Stepwise substitutions in a helical minibinder against a DUF1878 domain-containing protein

The target is a DUF1878 domain-containing protein from Bacillaceae, a small and largely helical protein; the sequence used may be one domain of it. Every structure and every binding effect described here is computed, and nothing has been measured in the laboratory.

Target sequence: MKSEQLNKIIEKVVEGIYKDYPEILERFGERGKQKCFEDNEHHFRHLETALNMNNNQFFIDYALWLNNVLTSRGMKTEHLIDNFKRIDQVLLAETDFCNKESYQSMLSEAIEELYNIELI

The site lies mostly on target helices, with Asn55 in a loop. Its centre is aromatic and greasy, with Phe58, Tyr62, Leu64 and Trp65, and Met53 lies towards one side. Around this centre are His42 and His46, the basic residues Arg31, Lys35, Arg45 and Arg73, the acidic residues Glu38, Asp39 and Asp61, and the polar residues Asn68 and Ser72.

The binder is a 93-residue minibinder that meets this site with its helix 1, the loop that follows, and its helix 4.

Starting binder sequence: MAKKKLSKRRKRQIKRQLISEVRQGRDFLKKTFPKDAEVLTELLAILNRKDIDEAIEEVKELAKKHKNKSELFRDIIEETLWMLEEIEELNKQ

Here is the predicted structure of the unmutated complex.
Amino acid sequence: MKSEQLNKIIEKVVEGIYKDYPEILERFGERGKQKCFEDNEHHFRHLETALNMNNNQFFIDYALWLNNVLTSRGMKTEHLIDNFKRIDQVLLAETDFCNKESYQSMLSEAIEELYNIELI
Amino acid sequence: MAKKKLSKRRKRQIKRQLISEVRQGRDFLKKTFPKDAEVLTELLAILNRKDIDEAIEEVKELAKKHKNKSELFRDIIEETLWMLEEIEELNKQ
Repeated sequence: MKSEQLNKIIEKVVEGIYKDYPEILERFGERGKQKCFEDNEHHFRHLETALNMNNNQFFIDYALWLNNVLTSRGMKTEHLIDNFKRIDQVLLAETDFCNKESYQSMLSEAIEELYNIELI
Repeated sequence: MAKKKLSKRRKRQIKRQLISEVRQGRDFLKKTFPKDAEVLTELLAILNRKDIDEAIEEVKELAKKHKNKSELFRDIIEETLWMLEEIEELNKQ
């Protein structure tokens, strides 16, 4: 996958997040928006690593760790779930994205585990 | 004109939170990358430093020594640096 394609995907994801959650920009500012972009780069690196290891749990552990980090700083688990759902949506629109079904499977598993945390 | 600086109590609370996050990541890494988890014990010791600037420099050196560690290890280091630098920026305000 070319880094140019990945950057465009991440730009779409981040743009959509801030369109639907403008209050995040008000709380965390432009530095927080840049951090959101960087976090999405990490999401894709972890997806690729987990795929190459044939170990979906590696991505799920990352998601659980990141959720703890983000919620300790004032984000909500629903924001991370939305982020992963938005990645899934953007990937669905990419006809030439290599291994997208595997990425989507890992995202789905992570979303399910994150929903389990949000219970109660 | 000077902006309010972080209290000593608030700084300790933030460091305790970072320690908790690093411990969680260490526990996850023990399953797949136990050598990475061992290095995070050194990170935990650095986070107990009183001087924030010293801690930042020590974490940077730790990152340089361990460039070939797992993605999660590197993300834990990056998040730690990000928070330490955020604390430093707030002290300037």

In the starting model, the binder's Phe28 sits against the target's Asp61, Leu64 and Trp65, while Phe33 covers Met53 and Phe58. On helix 4, the binder's Leu72, Asp75 and Ile76 all touch Trp65. Charged binder residues surround this core: Lys31 pairs with Asp61, Glu21 with Arg73, Glu79 with Lys35 and Arg73, and Glu86 with Arg31. The binder's Glu78 hydrogen-bonds to His42 but lies close to the like-charged Glu38. Each step below is compared with the best design so far, called the template.

Taken alone, the Phe28Trp variant may well bind the target less tightly than the template. Position 28 is on helix 1, and the new tryptophan touches the same three target residues as phenylalanine did: Asp61, Leu64 and Trp65. The contacts therefore do not explain the loss; the larger ring system may simply fit less well in the same space. The template stays as it was.

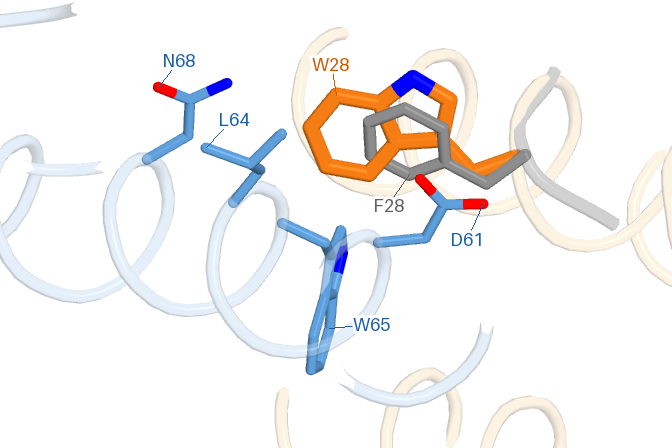
Close-up of Phe28Trp with the target's Asp61, Leu64, Trp65 and Asn68; the old side chain is gray, the new one orange and the target's residues blue. The close-ups each come from a single predicted structure, whose polar contacts are dashed; some don't hold up in repeat predictions, and the text doesn't count them.

Gln24Ser together with Glu78Gln, compared with the template, is predicted to reduce affinity for the target. On helix 1, Gln24 both hydrogen-bonds to and lies against the target's Asn68; the shorter serine keeps only the hydrogen bond. On helix 4, Gln78 keeps the bond to His42 and removes the negative charge near Glu38. The backbone hydrogen bond from the binder's Glu21 to Trp65 also disappears. Lost contact at Asn68 may contribute, but the pair cannot be separated. The template is unchanged.

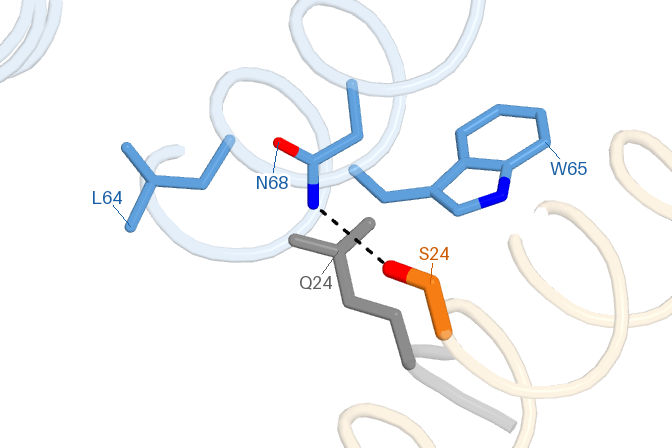
Close-up of Gln24Ser with the target's Leu64, Trp65 and Asn68.

Phe33Met vs. the template, in predicted binding: a tie. Phe33 sits in the loop after helix 1 and covers the target's Met53 and Phe58; methionine keeps Phe58 but gives up Met53. The binder's Lys31 also loses its salt bridge with Asp61. Methionine is still a sizeable hydrophobic side chain, which may be why the change is tolerated. The template is kept.

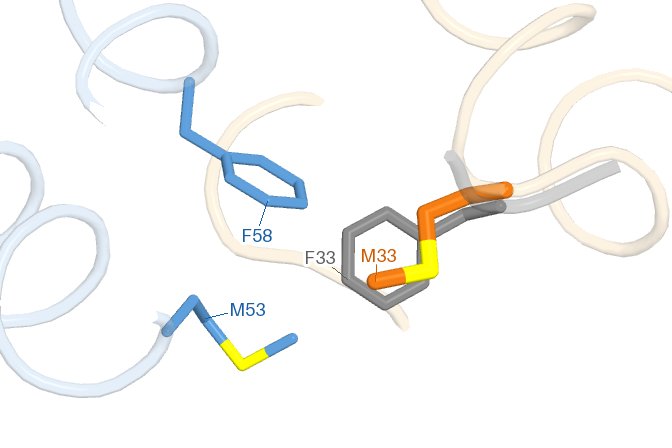
Close-up of Phe33Met with the target's Met53 and Phe58.

Looking at Phe28Arg with Glu71Gly, the predicted binding verdict is unfavorable. Arg28 still lies along the target's Leu64 and Trp65 but no longer touches Asp61. On helix 4, Glu71 had covered Arg45, His46 and Thr49, and glycine leaves only a faint contact with His46. New contacts from the binder's Thr32 to Phe58 and Leu72 to Asp61 do not make up the difference. A charged side chain in a greasy spot and a missing side chain at 71 could each cost something, in unknown shares. The template remains.

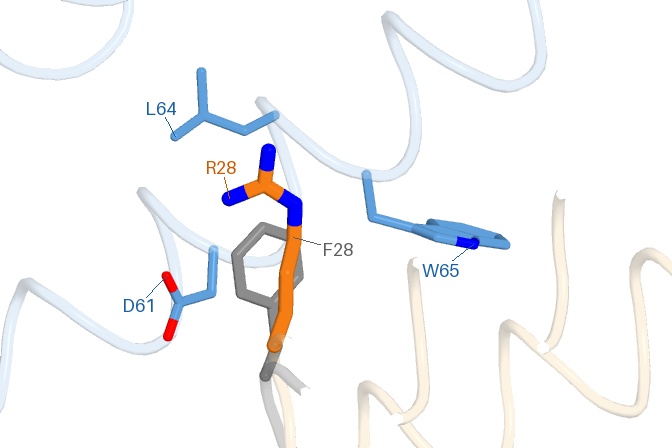
Close-up of Phe28Arg with the target's Asp61, Leu64 and Trp65.

For the binder carrying Phe28His and Glu86Gln, the association with the target is predicted to be strongly disfavored relative to the template. The smaller, more polar His28 loses the target's Leu64 while keeping Asp61 and Trp65. At the far end of helix 4, Glu86 had formed a salt bridge with Arg31; the neutral glutamine cannot, and it hardly makes contact there. Both losses are plausible causes, and neither is isolated. The template stays in place.

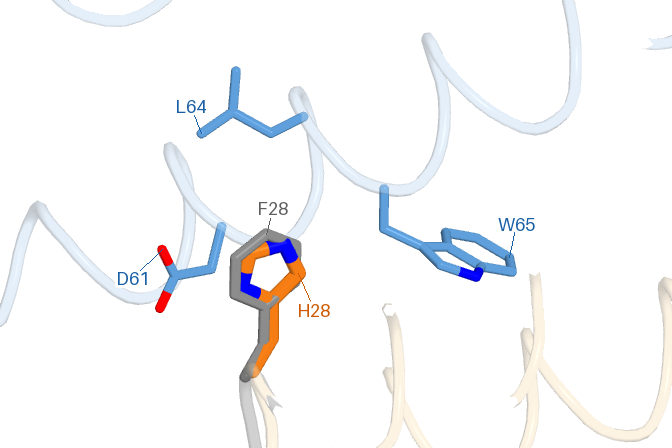
Close-up of Phe28His with the target's Asp61, Leu64 and Trp65.

Taken alone, the Asp75Ser variant may well bind the target much more tightly than the template. Position 75 is in the middle of helix 4, where aspartate touched His42 and Trp65 and hydrogen-bonded to His46. Serine keeps only the contact with Trp65, so the direct contacts shrink. In exchange, the backbones of the binder's Glu71 and Leu72 now hydrogen-bond to His46, and Glu78 is no longer close to Glu38. Removing a negative charge from beside an aromatic ring may also help. Asp75Ser is carried forward into the new template.

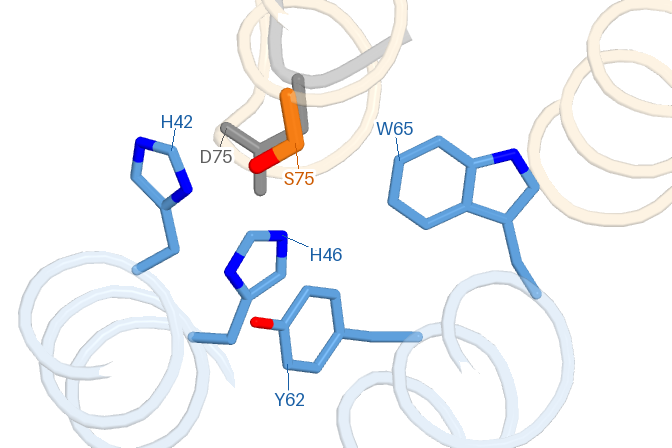
Close-up of Asp75Ser with the target's His42, His46, Tyr62 and Trp65.

Trp82Phe, compared with the template, is predicted to preserve affinity for the target. Near the end of helix 4, Trp82 lies over the target's Arg31, Lys35 and Arg73; the smaller phenylalanine keeps the first two. The binder's Glu86 gains contact with Arg31, while Lys31 loses its salt bridge with Asp61. An aromatic ring is retained over the basic residues, which may be enough here. The template does not change.

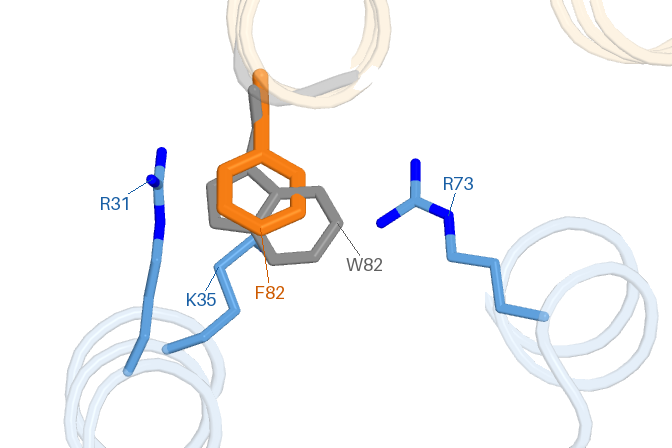
Close-up of Trp82Phe with the target's Arg31, Lys35 and Arg73.

Phe33Ile with Ser75Phe vs. the template, in predicted binding: a large advantage to the template. Ile33 loses the target's Met53 and keeps only a trace of contact with Phe58. Phe75, by contrast, reaches Asp39, His42, His46, Tyr62, Trp65 and Leu66, far more than serine did. More contact does not bring better predicted binding here; the bulky ring may crowd the centre of the site, though the loss at position 33 may matter too. The template is retained.

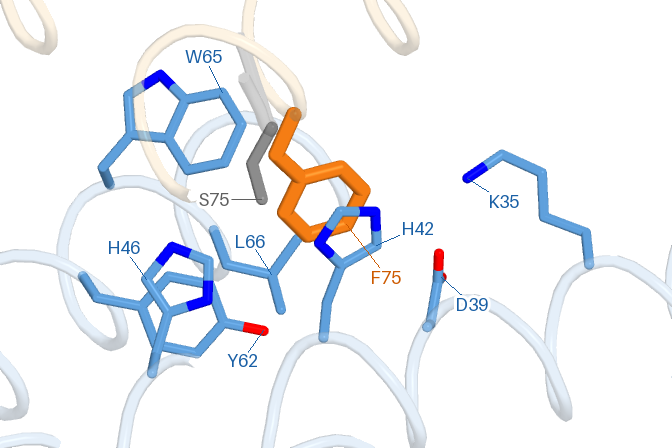
Close-up of Ser75Phe with the target's Lys35, Asp39, His42, His46, Tyr62, Trp65 and Leu66.

Looking at Gln24Ala with Ile76Leu, the predicted binding verdict is strongly unfavorable. Alanine cannot make the side-chain hydrogen bond that Gln24 gave the target's Asn68, and only slight contact remains there. Leu76, on helix 4, still rests against Trp65 as isoleucine did. Several polar contacts appear elsewhere, including a salt bridge from the binder's Glu21 to Arg73, yet they do not rescue the design. The lost hydrogen bond is a likely contributor, but the altered shape at 76 cannot be excluded. The template stands.

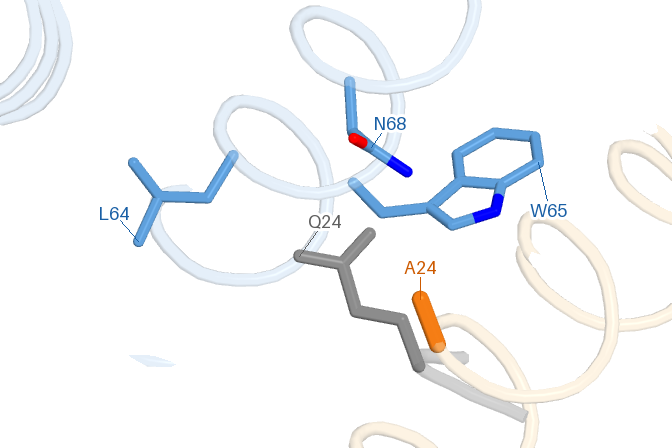
Close-up of Gln24Ala with the target's Leu64, Trp65 and Asn68.

For the binder carrying Glu71Asp, the association with the target is predicted to be on par with the template. Both side chains lie against the target's Arg45 and His46, and the backbone hydrogen bond to His46 persists. The shorter aspartate loses the salt bridge with Arg45 but gains a hydrogen bond to Thr49. One polar contact may roughly offset the other. The template is not replaced.

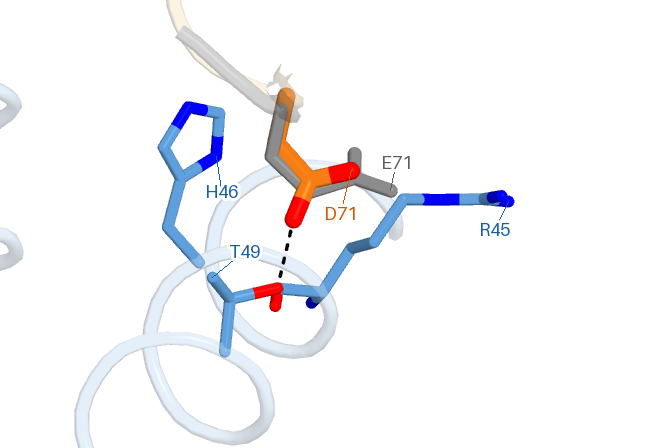
Close-up of Glu71Asp with the target's Arg45, His46 and Thr49.

Taken together, Glu71Val and Glu78Tyr may well give a variant that binds the target more tightly than the template. Val71 gives up the target's Arg45, including the salt bridge, but touches Thr49 and Phe58 as well as His46, and its backbone bond to His46 remains. Tyr78 exchanges the hydrogen bond to His42 for one to Glu38, and lies against both residues. A hydrophobic side chain near Phe58 and a neutral one beside Glu38 both suit their surroundings, but the gain cannot be divided between them. Both substitutions are carried forward in the new template.

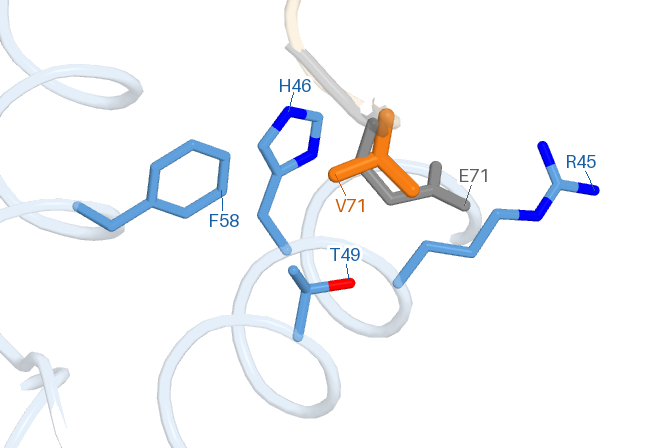
Close-up of Glu71Val with the target's Arg45, His46, Thr49 and Phe58.

Ser75Ala, compared with the template, is predicted to preserve affinity for the target. Alanine keeps the contact with the target's Trp65 and adds one with His42. Serine's hydroxyl made no hydrogen bond in the template, so its removal may cost little. The template stays the same.

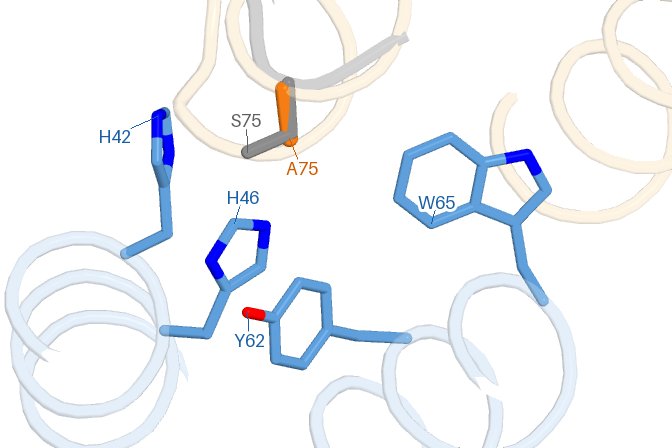
Close-up of Ser75Ala with the target's His42, His46, Tyr62 and Trp65.

Thr32Asn with Ser75Ala vs. the template, in predicted binding: a tie. At the end of helix 1, Thr32 touches the target's Met53 and Phe58; asparagine keeps Met53, loses Phe58 and hydrogen-bonds to Asn55. Ala75 again touches His42 and Trp65. The new polar contact may balance the lost hydrophobic one. Neither substitution is adopted.

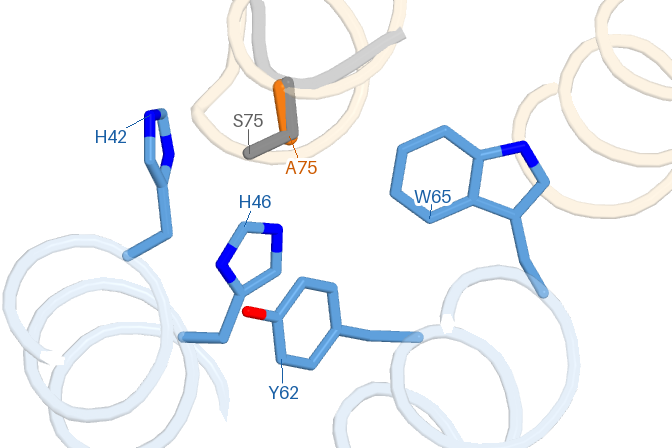
Close-up of Ser75Ala, from the variant that also carries Thr32Asn, with the target's His42, His46, Tyr62 and Trp65.

Looking at Glu79Ser, the predicted binding verdict is neutral. Glu79, on helix 4, forms salt bridges with the target's Lys35 and Arg73 but also sits near the like-charged Asp39. Serine loses both salt bridges and the contact with Val69, while keeping Trp65 and hydrogen-bonding to Arg73. Relief from the repulsion near Asp39 may offset part of the loss. The template is unaltered.

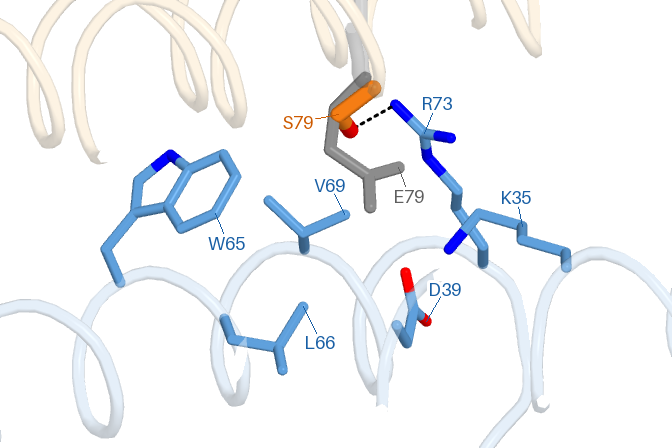
Close-up of Glu79Ser with the target's Lys35, Asp39, Trp65, Leu66, Val69 and Arg73.

For the binder carrying Gln17His, the association with the target is predicted to be on par with the template. Near the start of the helix 1 contact surface, both side chains touch only the target's Ser72. With so small a role at the interface, a change of side chain may matter little. The template is kept as it is.

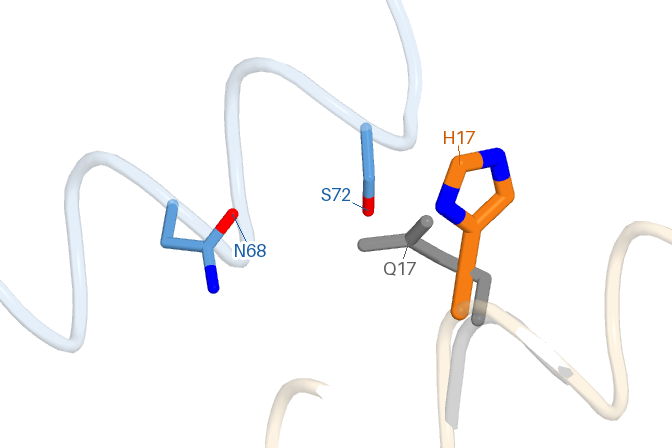
Close-up of Gln17His with the target's Asn68 and Ser72.

Taken alone, the Ser75Asn variant may well bind the target as tightly as the template. Asn75 adds a hydrogen bond to the target's His42 and contact with His46, while still touching Trp65. Against this, the backbone bond from the binder's Val71 to His46 is lost, as is the contact between Leu72 and Tyr62. These changes may cancel. The template remains the best design.

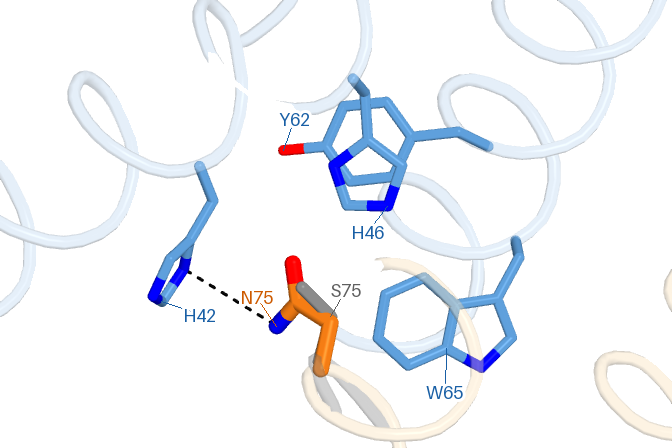
Close-up of Ser75Asn with the target's His42, His46, Tyr62 and Trp65.

The overall best design therefore carries Asp75Ser, Glu71Val and Glu78Tyr, and is predicted to bind much more tightly than the starting binder.

Final binder sequence: MAKKKLSKRRKRQIKRQLISEVRQGRDFLKKTFPKDAEVLTELLAILNRKDIDEAIEEVKELAKKHKNKSVLFRSIIYETLWMLEEIEELNKQ

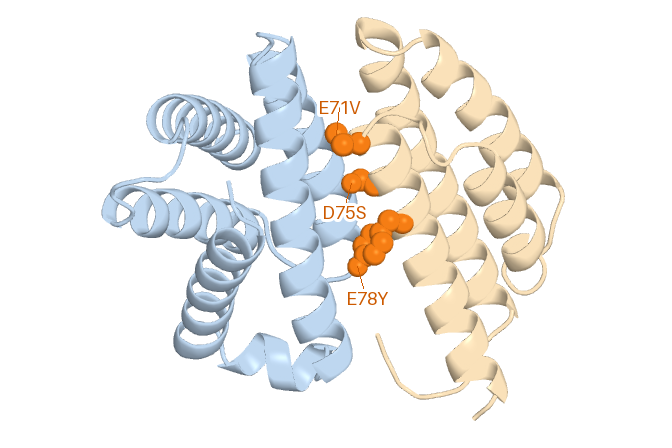
The whole final complex, with the target in pale blue, the binder in pale orange and the side chains that differ from the start as orange spheres.

Taken together, the predictions favor a binder that fills the aromatic centre of this site without crowding it. At position 28 they favor phenylalanine against the target's Leu64 and Trp65: tryptophan alone does worse, and arginine and histidine appear only in losing pairs. Position 33 accepts phenylalanine or methionine; isoleucine is doubtful, having been tried only beside Ser75Phe. Position 75 calls for a small or modest uncharged side chain, since serine, alanine and asparagine are level while aspartate is clearly worse. Phenylalanine there is best avoided, though its one trial is confounded.

Around the centre, glutamine at 24 looks worth keeping for Asn68, as both shorter replacements fall in losing pairs. Valine at 71 and tyrosine at 78 are favored as a pair, with their separate shares unknown. Glutamate at 86 is a sensible partner for Arg31, though its loss was tested only alongside Phe28His. Positions 17, 79 and 82 tolerate the single changes tried, so a salt bridge such as that of Glu79 is not always essential. The broader lesson is that, in these predictions, neither more contacts nor more charge pairs guarantee a better binder; size and charge must suit the particular spot.